# Shaping a nanobody against ribosomal protein uL22

The nanobody in this study covers a largely helical surface of the large ribosomal subunit protein uL22 from Xylella fastidiosa. The surface offers a hydrophobic patch around a phenylalanine, several small polar side chains and a set of acidic groups.

Target sequence: MEATAILRGARISPQKARLVAAQVRGLSAESAVNILRFSSKKAACLIKKVVESAIANAENNHGSNIDALKINTIIVDEGRMLKRFMARAKGRSSRIVKRSSHITVVVGPAK

Starting nanobody: QVQLQESGGGLVQPGGSLRLSCAASGFTISNLVVSWVRQAPGEGREWVSSIDARRGSTYYDDSVKGRFTIARDNVKNTLYLLMDSLKSDDTAVYYCTTAVRRLSTGRYEPVWGQGTQVTVSS

Predicted structure:
Amino acid sequence: MEATAILRGARISPQKARLVAAQVRGLSAESAVNILRFSSKKAACLIKKVVESAIANAENNHGSNIDALKINTIIVDEGRMLKRFMARAKGRSSRIVKRSSHITVVVGPAK
Amino acid sequence: QVQLQESGGGLVQPGGSLRLSCAASGFTISNLVVSWVRQAPGEGREWVSSIDARRGSTYYDDSVKGRFTIARDNVKNTLYLLMDSLKSDDTAVYYCTTAVRRLSTGRYEPVWGQGTQVTVSS
């Protein structure tokens, strides 16, 4: 039985999050958490929390053996765009666009 | 007392090779996912490689794939990182580390070594 966790509106660009997601796609849950734990990247911290939530859901909802879980699916969707103005030196300003992401993790037994 | 101790770092020229070792004491690494992580001056930590002995898998960051080899010796309870074709970008303190899941919280918690310095310069 698969279990899912979703983080909506994560304050990370989809591009940055997808790079980290690719590192862990298809790995055992234990290996994925170990890789993510040891990165200082913001995206790794966010994705680790989602992976841990999916593992907990699998254990709590289905009684799954957590040692047998793999990252079957990890998807990063584009979330809402945040628009900001930031002052620059010499009195100039520019529009800064901040992207957000929706991160979905599905864990389940290896097939 | 649980400890990880790295050794084997040093100064090498570009294109050179080193073998890092990580001796574990107070626990056995044969059933754990054990990793190498590095930190260059002024930068965050970067995952390098992991070995998952229970599942028979090794993993590498793309920046080191084909150049670095992770291995272990269960008799000596020691993790190795063979580094070939070293580049100046590989200059960093290299740590071995593992994380274990605490049953009470469901969270993975790290054990870290002290690190060993690798410097690649001409």
């Amino acid at each position: 039985m698969e279990a899912t966790a979703i983080l909506r509106g994560a304050r990370i660009s989809p591009q940055k999050a997808r790079l980290v997601a690719a590192q862990v796609r298809g790995l055992s849950a234990e290996s994925a958490v170990n890789i993510l734990r040891f990165s200082s990247k913001k995206a790794a911290c966010l994705i680790k929390k989602v992976v841990e939530s999916a593992i907990a859901n699998a254990e709590n909802n289905h009684g799954s053996n957590i040692d047998a879980l793999k990252i079957n699916t990890i998807i990063v969707d584009e979330g809402r765009m945040l628009k900001r103005f930031m002052a620059r030196a010499k009195g100039r300003s520019s529009r800064i666009v901040k992207r957000s992401s929706h991160i979905t993790v599905v864990v389940g037994p290896a097939k | 007392q649980v400890q990880l101790q790295e050794s084997g770092g040093g100064l090498v020229q570009p294109g050179g090779s080193l073998r890092l070792s990580c001796a574990a004491s107070g626990f056995t690494i044969s059933n754990l996912v054990v990793s190498w992580v590095r930190q260059a001056p002024g930068e965050g930590r970067e995952w390098v490689s992991s070995i998952d002995a229970r599942r028979g898998s090794t993993y590498y960051d793309d920046s080191v794939k084909g150049r670095f080899t992770i291995a272990r010796d269960n008799v000596k309870n020691t993790l190795y990182l063979l580094m070939d074709s070293l580049k100046s970008d590989d200059t960093a303190v290299y740590y071995c580390t593992t994380a274990v899941r605490r049953l009470s919280t469901g969270r993975y918690e790290p054990v870290w070594g002290q690190g060993t310095q690798v410097t690649v310069s001409s």

All structures and binding outcomes here come from computation, not experiment. Residues are numbered sequentially along each chain, without an antibody scheme, and belong to the binder unless marked as the target's. Each step applies its swaps to the reference, the best design so far.

## Step 1: R55H+E109Q

Arg55, in the binding loop CDR2, lies against target Ser28, forms a salt bridge with target Glu30 and hydrogen-bonds to the backbone of target Asp67. Glu109, in CDR3, grazes target Arg37.

In terms of predicted binding, R55H+E109Q is a large step backward from the reference. The variant cannot be placed reliably. Histidine, shorter and mostly neutral, probably cannot replace arginine's links.

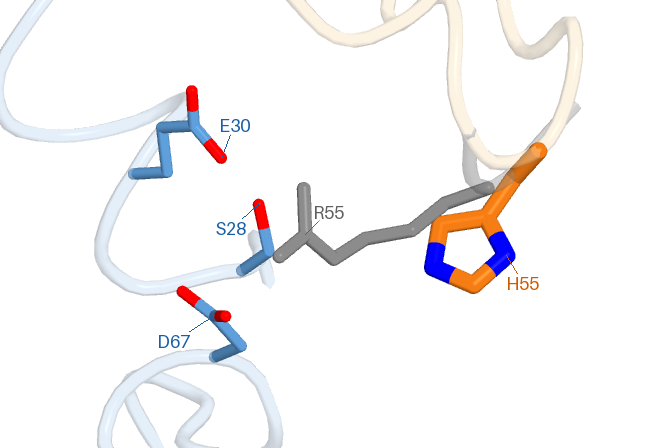
R55H is overlaid on the earlier pose, with the old side chain gray, the new one orange and target Ser28, Glu30 and Asp67 blue. These views use one predicted model apiece and draw its polar contacts as dashes; some don't hold up in repeat predictions, and the text doesn't count them.

## Step 2: N31H+D52N+R54S

Asn31, in CDR1, brushes target Glu30. In CDR2, Asp52 hydrogen-bonds to target Ser28 and Ser31, and Arg54 pairs with target Asp67.

These swaps are predicted to render the binder far less potent. No dependable complex emerges, perhaps because two charges with polar partners disappear together.

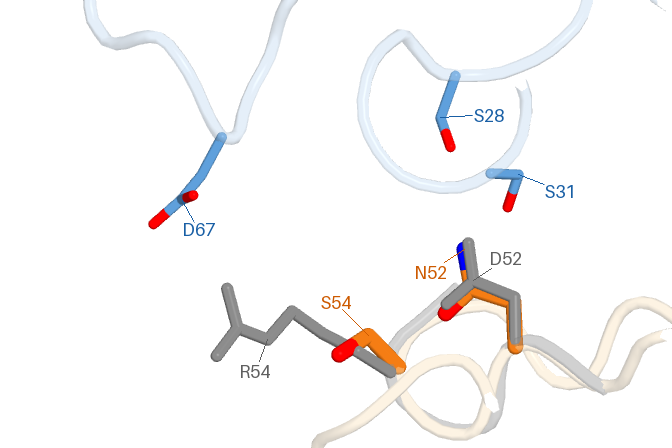
D52N and R54S are overlaid on the earlier pose beside target Ser28, Ser31 and Asp67.

## Step 3: T97W+R101K+Y108E

In CDR3, Thr97 rests on target Phe38, Arg101 pairs with target Glu59 and touches target Ile66, and Tyr108 skims target Glu30 and Arg37.

Modelled binding trails that of the reference by a wide margin, and the orientation is uncertain. Tryptophan may crowd the phenylalanine, while glutamate adds negative charge near acidic target groups.

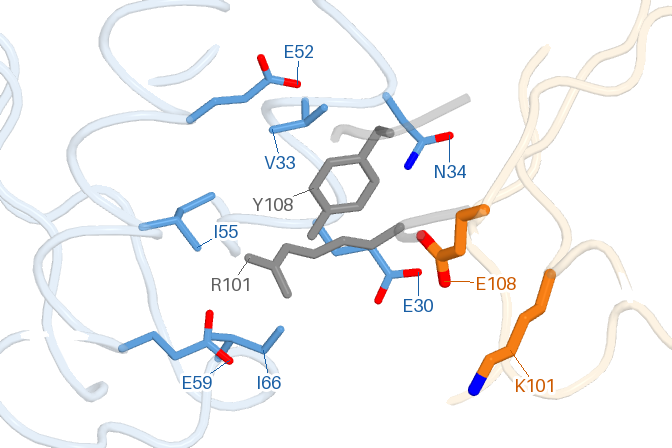
Y108E and R101K are overlaid on the earlier pose near target Glu30, Glu52, Glu59 and Ile66.

## Step 4: Y59S+T97I+Y108F

Tyr59, in CDR2, leans on target Leu27. Thr97 meets target Phe38, and Tyr108 lightly touches target Glu30 and Arg37.

Computationally, this variant binds very unfavorably compared with the reference. Its contacts cannot be trusted, but losing the ring at 59 plausibly removes useful hydrophobic packing.

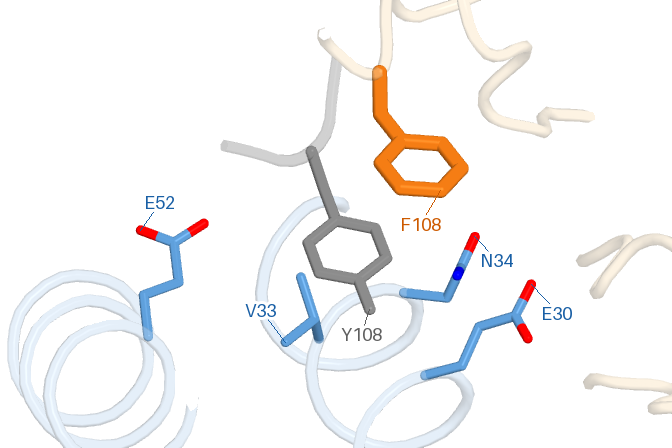
Y108F is overlaid on the earlier pose near target Glu30, Val33, Asn34 and Glu52.

## Step 5: A99Y+P110Q

In CDR3, Ala99 makes a backbone hydrogen bond to target Asn34, and Pro110 sits against target Arg37.

Once these swaps are made, the binder is expected to grip far more loosely than the reference. It finds no clear placement. Tyrosine may be too bulky, and removing proline may slacken the loop.

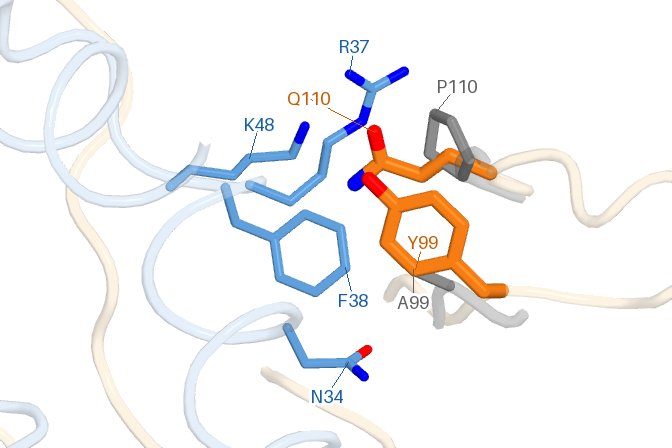
A99Y and P110Q are overlaid on the earlier pose beside target Asn34, Arg37, Phe38 and Lys48.

## Step 6: V33T+D52N+A99V

The binder's Val33, in CDR1, nestles against target Glu30, Ser31 and Asn34. Asp52 bonds to target Ser28 and Ser31, and Ala99 to target Asn34.

According to the prediction, the variant binds much worse than the reference, with no credible arrangement. V33T and D52N preserve shape, so altered polarity is one possible cause.

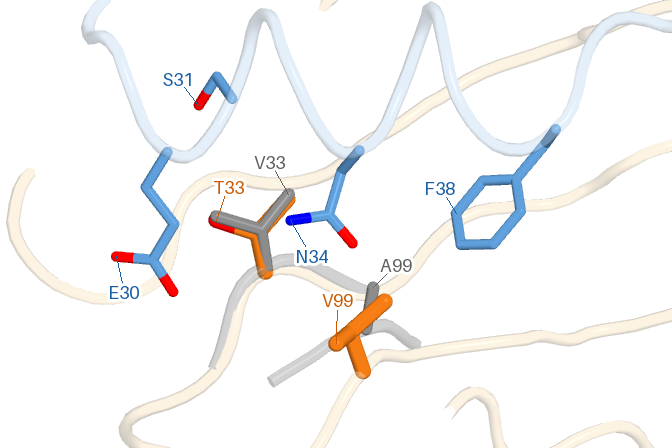
V33T and A99V are overlaid on the earlier pose beside target Glu30, Ser31, Asn34 and Phe38.

## Step 7: R54H+T97Y+R101M

Arg54 and Arg101 form salt bridges with target Asp67 and Glu59, respectively, and Thr97 contacts target Phe38.

For predicted binding, this combination is a major setback from the reference. The complex is unresolved, but removing both positive charges probably weakens attraction to the acidic surface.

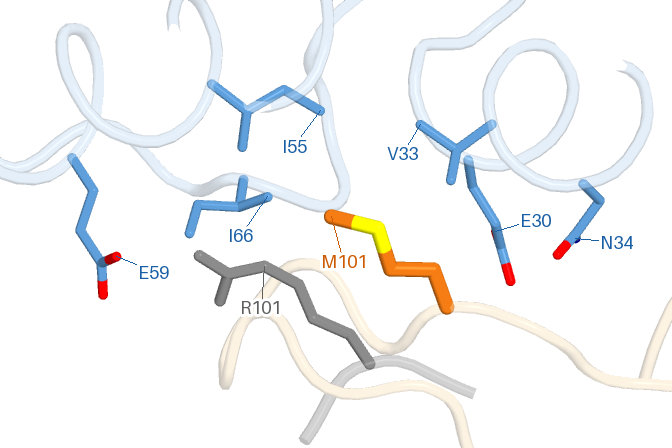
R101M is shown with target residues including Ile55, Glu59 and Ile66.

## Step 8: S35V+T97Y+T98F

Ser35, in CDR1, and Thr97 both lie against target Phe38. Thr98 only just reaches target Asn34 and Phe38.

The swaps render the binder far less potent in the model, and its position becomes doubtful. All three add bulk, which may overfill the space around the phenylalanine. The starting design remains the reference.

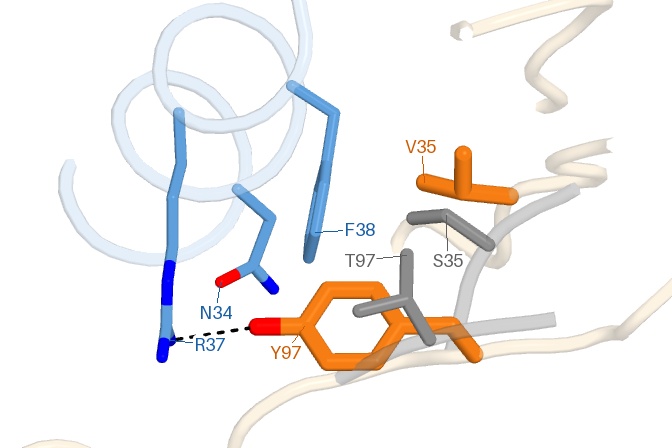
T97Y and S35V are shown with target Asn34, Arg37 and Phe38.

## Step 9: T97G+A99V+Y108R

Thr97 rests on target Phe38, Ala99 bonds to target Asn34, and Tyr108 grazes target Glu30 and Arg37.

Predicted binding surpasses that of the reference, and all three swaps carry forward. Gly97 scarcely meets target Phe38, Val99 lies against target Arg37, Arg108 has no steady partner, and Arg101 leaves target Ile66. These contacts do not explain the gain, though glycine might let the loop settle more comfortably.

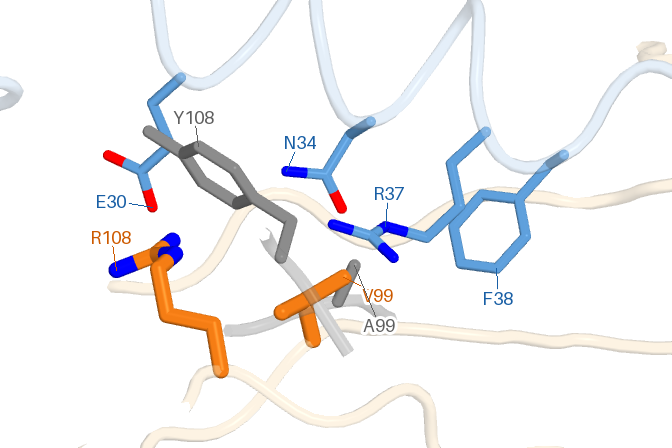
Y108R and A99V are shown near target Glu30, Asn34, Arg37 and Phe38, with the old binder overlaid on the new pose.

## Step 10: G97L+V99I

Gly97 makes only glancing contact with target Phe38, while Val99 leans on target Arg37.

Computationally, the binder carrying G97L+V99I binds unfavorably compared with the reference. Yet Leu97 now presses on target Phe38, and Ile99 on target Asn34 and Arg37. More contact need not mean a better fit, since the added bulk may strain the loop.

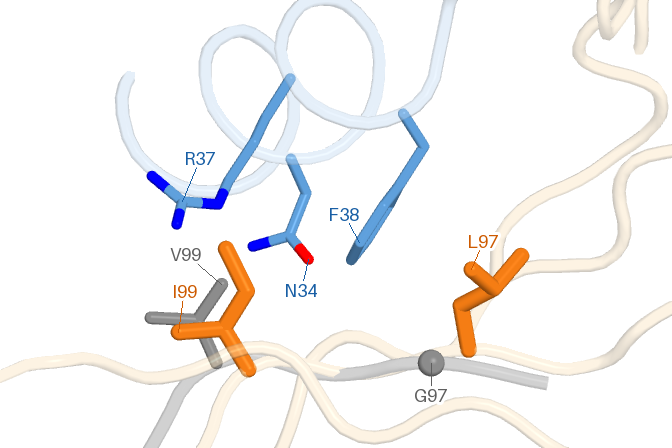
V99I and G97L are shown with target Asn34, Arg37 and Phe38.

## Step 11: R55Y+T98S

Arg55 still engages target Ser28, Glu30 and Asp67, and Thr98 brushes target Asn34 and Phe38.

With these swaps, the expected grip is much looser than the reference's, and no reliable structure results. As in step 1, losing arginine's charge and reach is a likely cause, although neither step isolates it.

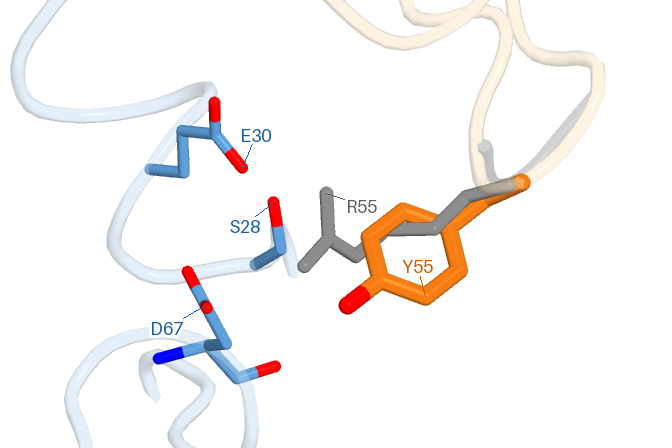
R55Y is overlaid on the earlier pose beside target Ser28, Glu30 and Asp67.

## Step 12: Y59A+G97Y

Tyr59 covers target Leu27, and Gly97 hardly reaches target Phe38.

According to the prediction, this variant binds worse than the reference. Ala59 merely skims target Leu27 and Ile35, while Tyr97 lies against target Asn34 and Phe38 and hydrogen-bonds to target Arg37. The binder shifts: Trp47 gains target Phe38 and Arg101 pairs with target Asp67, but Val33 loses target Asn34, and Arg45 and Asp52 give up hydrogen bonds to target Ser40 and Ser31. The ring at 97 seems to fit at the expense of other contacts.

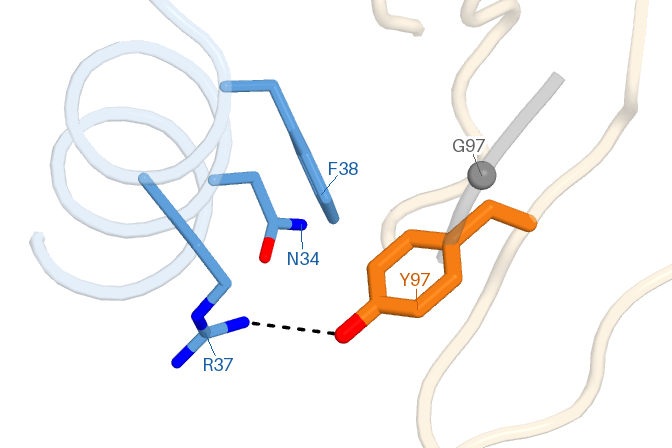
G97Y is shown with target Asn34, Arg37 and Phe38.

## Step 13: N31R+V99I

Asn31 has no lasting contact in the reference, and Val99 touches target Arg37.

In terms of predicted binding, N31R+V99I is an improvement, and the variant becomes the reference. Ile99 spreads across target Val33, Asn34, Arg37 and Phe38, and Arg31 grazes target Glu30, although Arg45 nears the like charge of target Arg37. Since step 10 also includes V99I, the contrast suggests that Leu97 is costly, that Arg31 helps through its charge, or both.

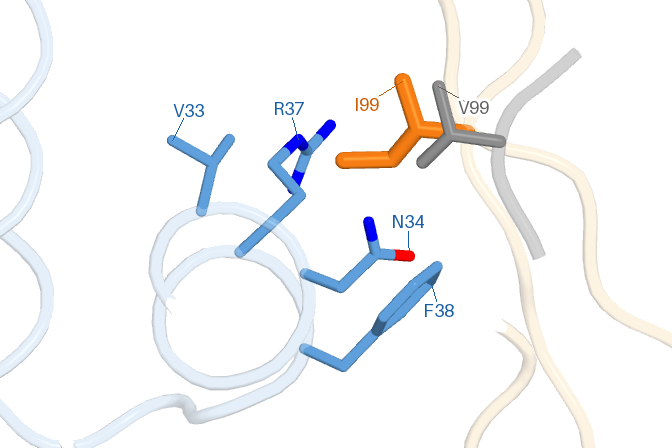
V99I is shown with target Val33, Asn34, Arg37 and Phe38.

## Step 14: Y59S+I99G

Tyr59 rests on target Leu27, and Ile99 on target Val33, Asn34, Arg37 and Phe38.

Computed binding falls far behind that of the reference, with no convincing placement. Both swaps strip away hydrophobic surface, and a second glycine near Gly97 may leave CDR3 too mobile.

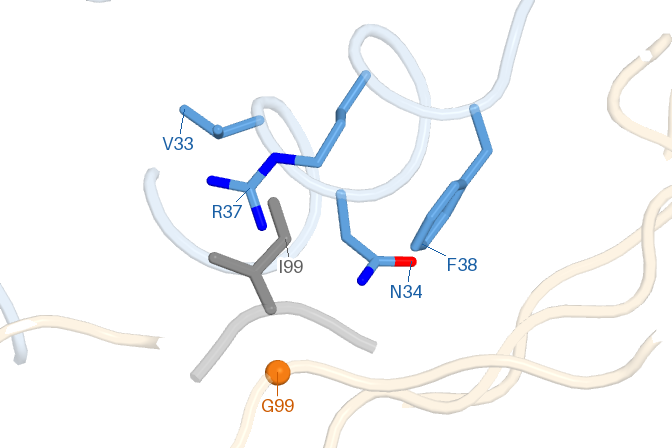
I99G is shown with target Val33, Asn34, Arg37 and Phe38.

## Step 15: I99A+R108Y

Both swaps restore starting residues. Ile99 contacts target Val33, Asn34, Arg37 and Phe38, whereas Arg108 lacks a stable partner.

Computationally, the variant binds favorably compared with the reference and replaces it. Ala99 regains its backbone bond to target Asn34 and touches target Arg37. Tyr108 lies on target Val33, Glu52 and Ile55, with backbone hydrogen bonds to target Lys48 and Glu52. Ser35 and Trp47 close on target Phe38, and the binder's Val33 bonds to target Glu30, while Arg45 loses a backbone bond to target Ser40. Alanine may leave the loop room to seat the tyrosine.

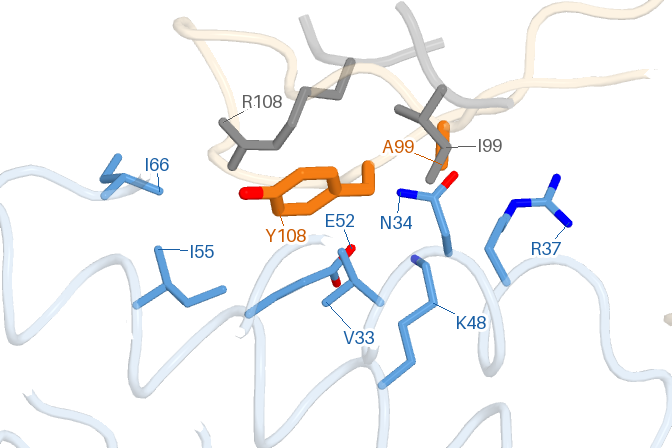
I99A and R108Y are shown with target Val33, Asn34, Arg37, Lys48, Glu52, Ile55 and Ile66.

## Step 16: R31P+L32D+G97T

Arg31 and Leu32 sit at the fringe of target Glu30, and Gly97 at that of target Phe38.

Once these swaps are made, the predicted grip is far looser than the reference's, and the geometry is uncertain. Proline may distort CDR1, aspartate may repel the glutamate, and threonine takes back the room that glycine leaves.

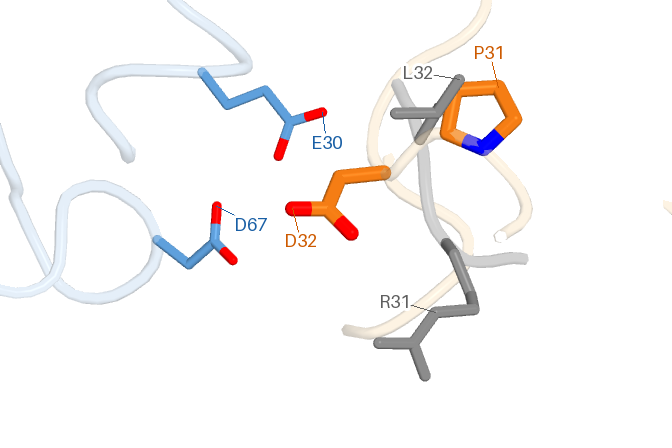
L32D and R31P are overlaid on the earlier pose near target Glu30 and Asp67.

## The resulting design: N31R+T97G

The best design overall comes from step 15: QVQLQESGGGLVQPGGSLRLSCAASGFTISRLVVSWVRQAPGEGREWVSSIDARRGSTYYDDSVKGRFTIARDNVKNTLYLLMDSLKSDDTAVYYCGTAVRRLSTGRYEPVWGQGTQVTVSS

It differs from the start only by N31R+T97G, yet is predicted to bind far better. Neither residue makes much contact, so the pair probably acts indirectly, perhaps by letting Tyr108 settle against the target. Their separate contributions are unknown.

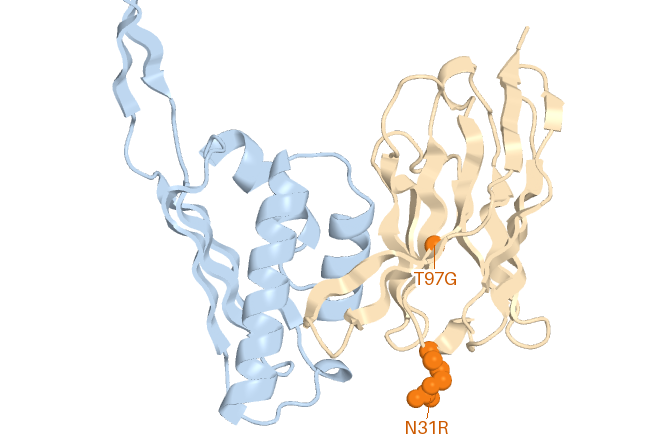
The whole final complex shows the target in pale blue, the binder in pale orange and the side chains that differ from the start as orange spheres.

## What this target wants from a binder

The predictions favor surrounding target Phe38 with Ser35, Pro110 and the framework residues Val37, Trp47 and Trp112, while position 97 stays as small as glycine. Alanine at 99 suits the best design, though valine and isoleucine also appear in improved ones. Val33 sits against the target helix, and tyrosines at 59 and 108 cover target Leu27 and Ile35, and target Val33 and Ile55, respectively.

They also favor arginines at 54, 55 and 101, facing target Asp67, Glu30 and Glu59, with Asp52 accepting hydrogen bonds from target Ser28 and Ser31. Because every step combines swaps, advice on single positions is inference. With that limit, the predictions argue against removing these charges, trimming Tyr59, enlarging position 97, or placing glycine or an aromatic ring at 99.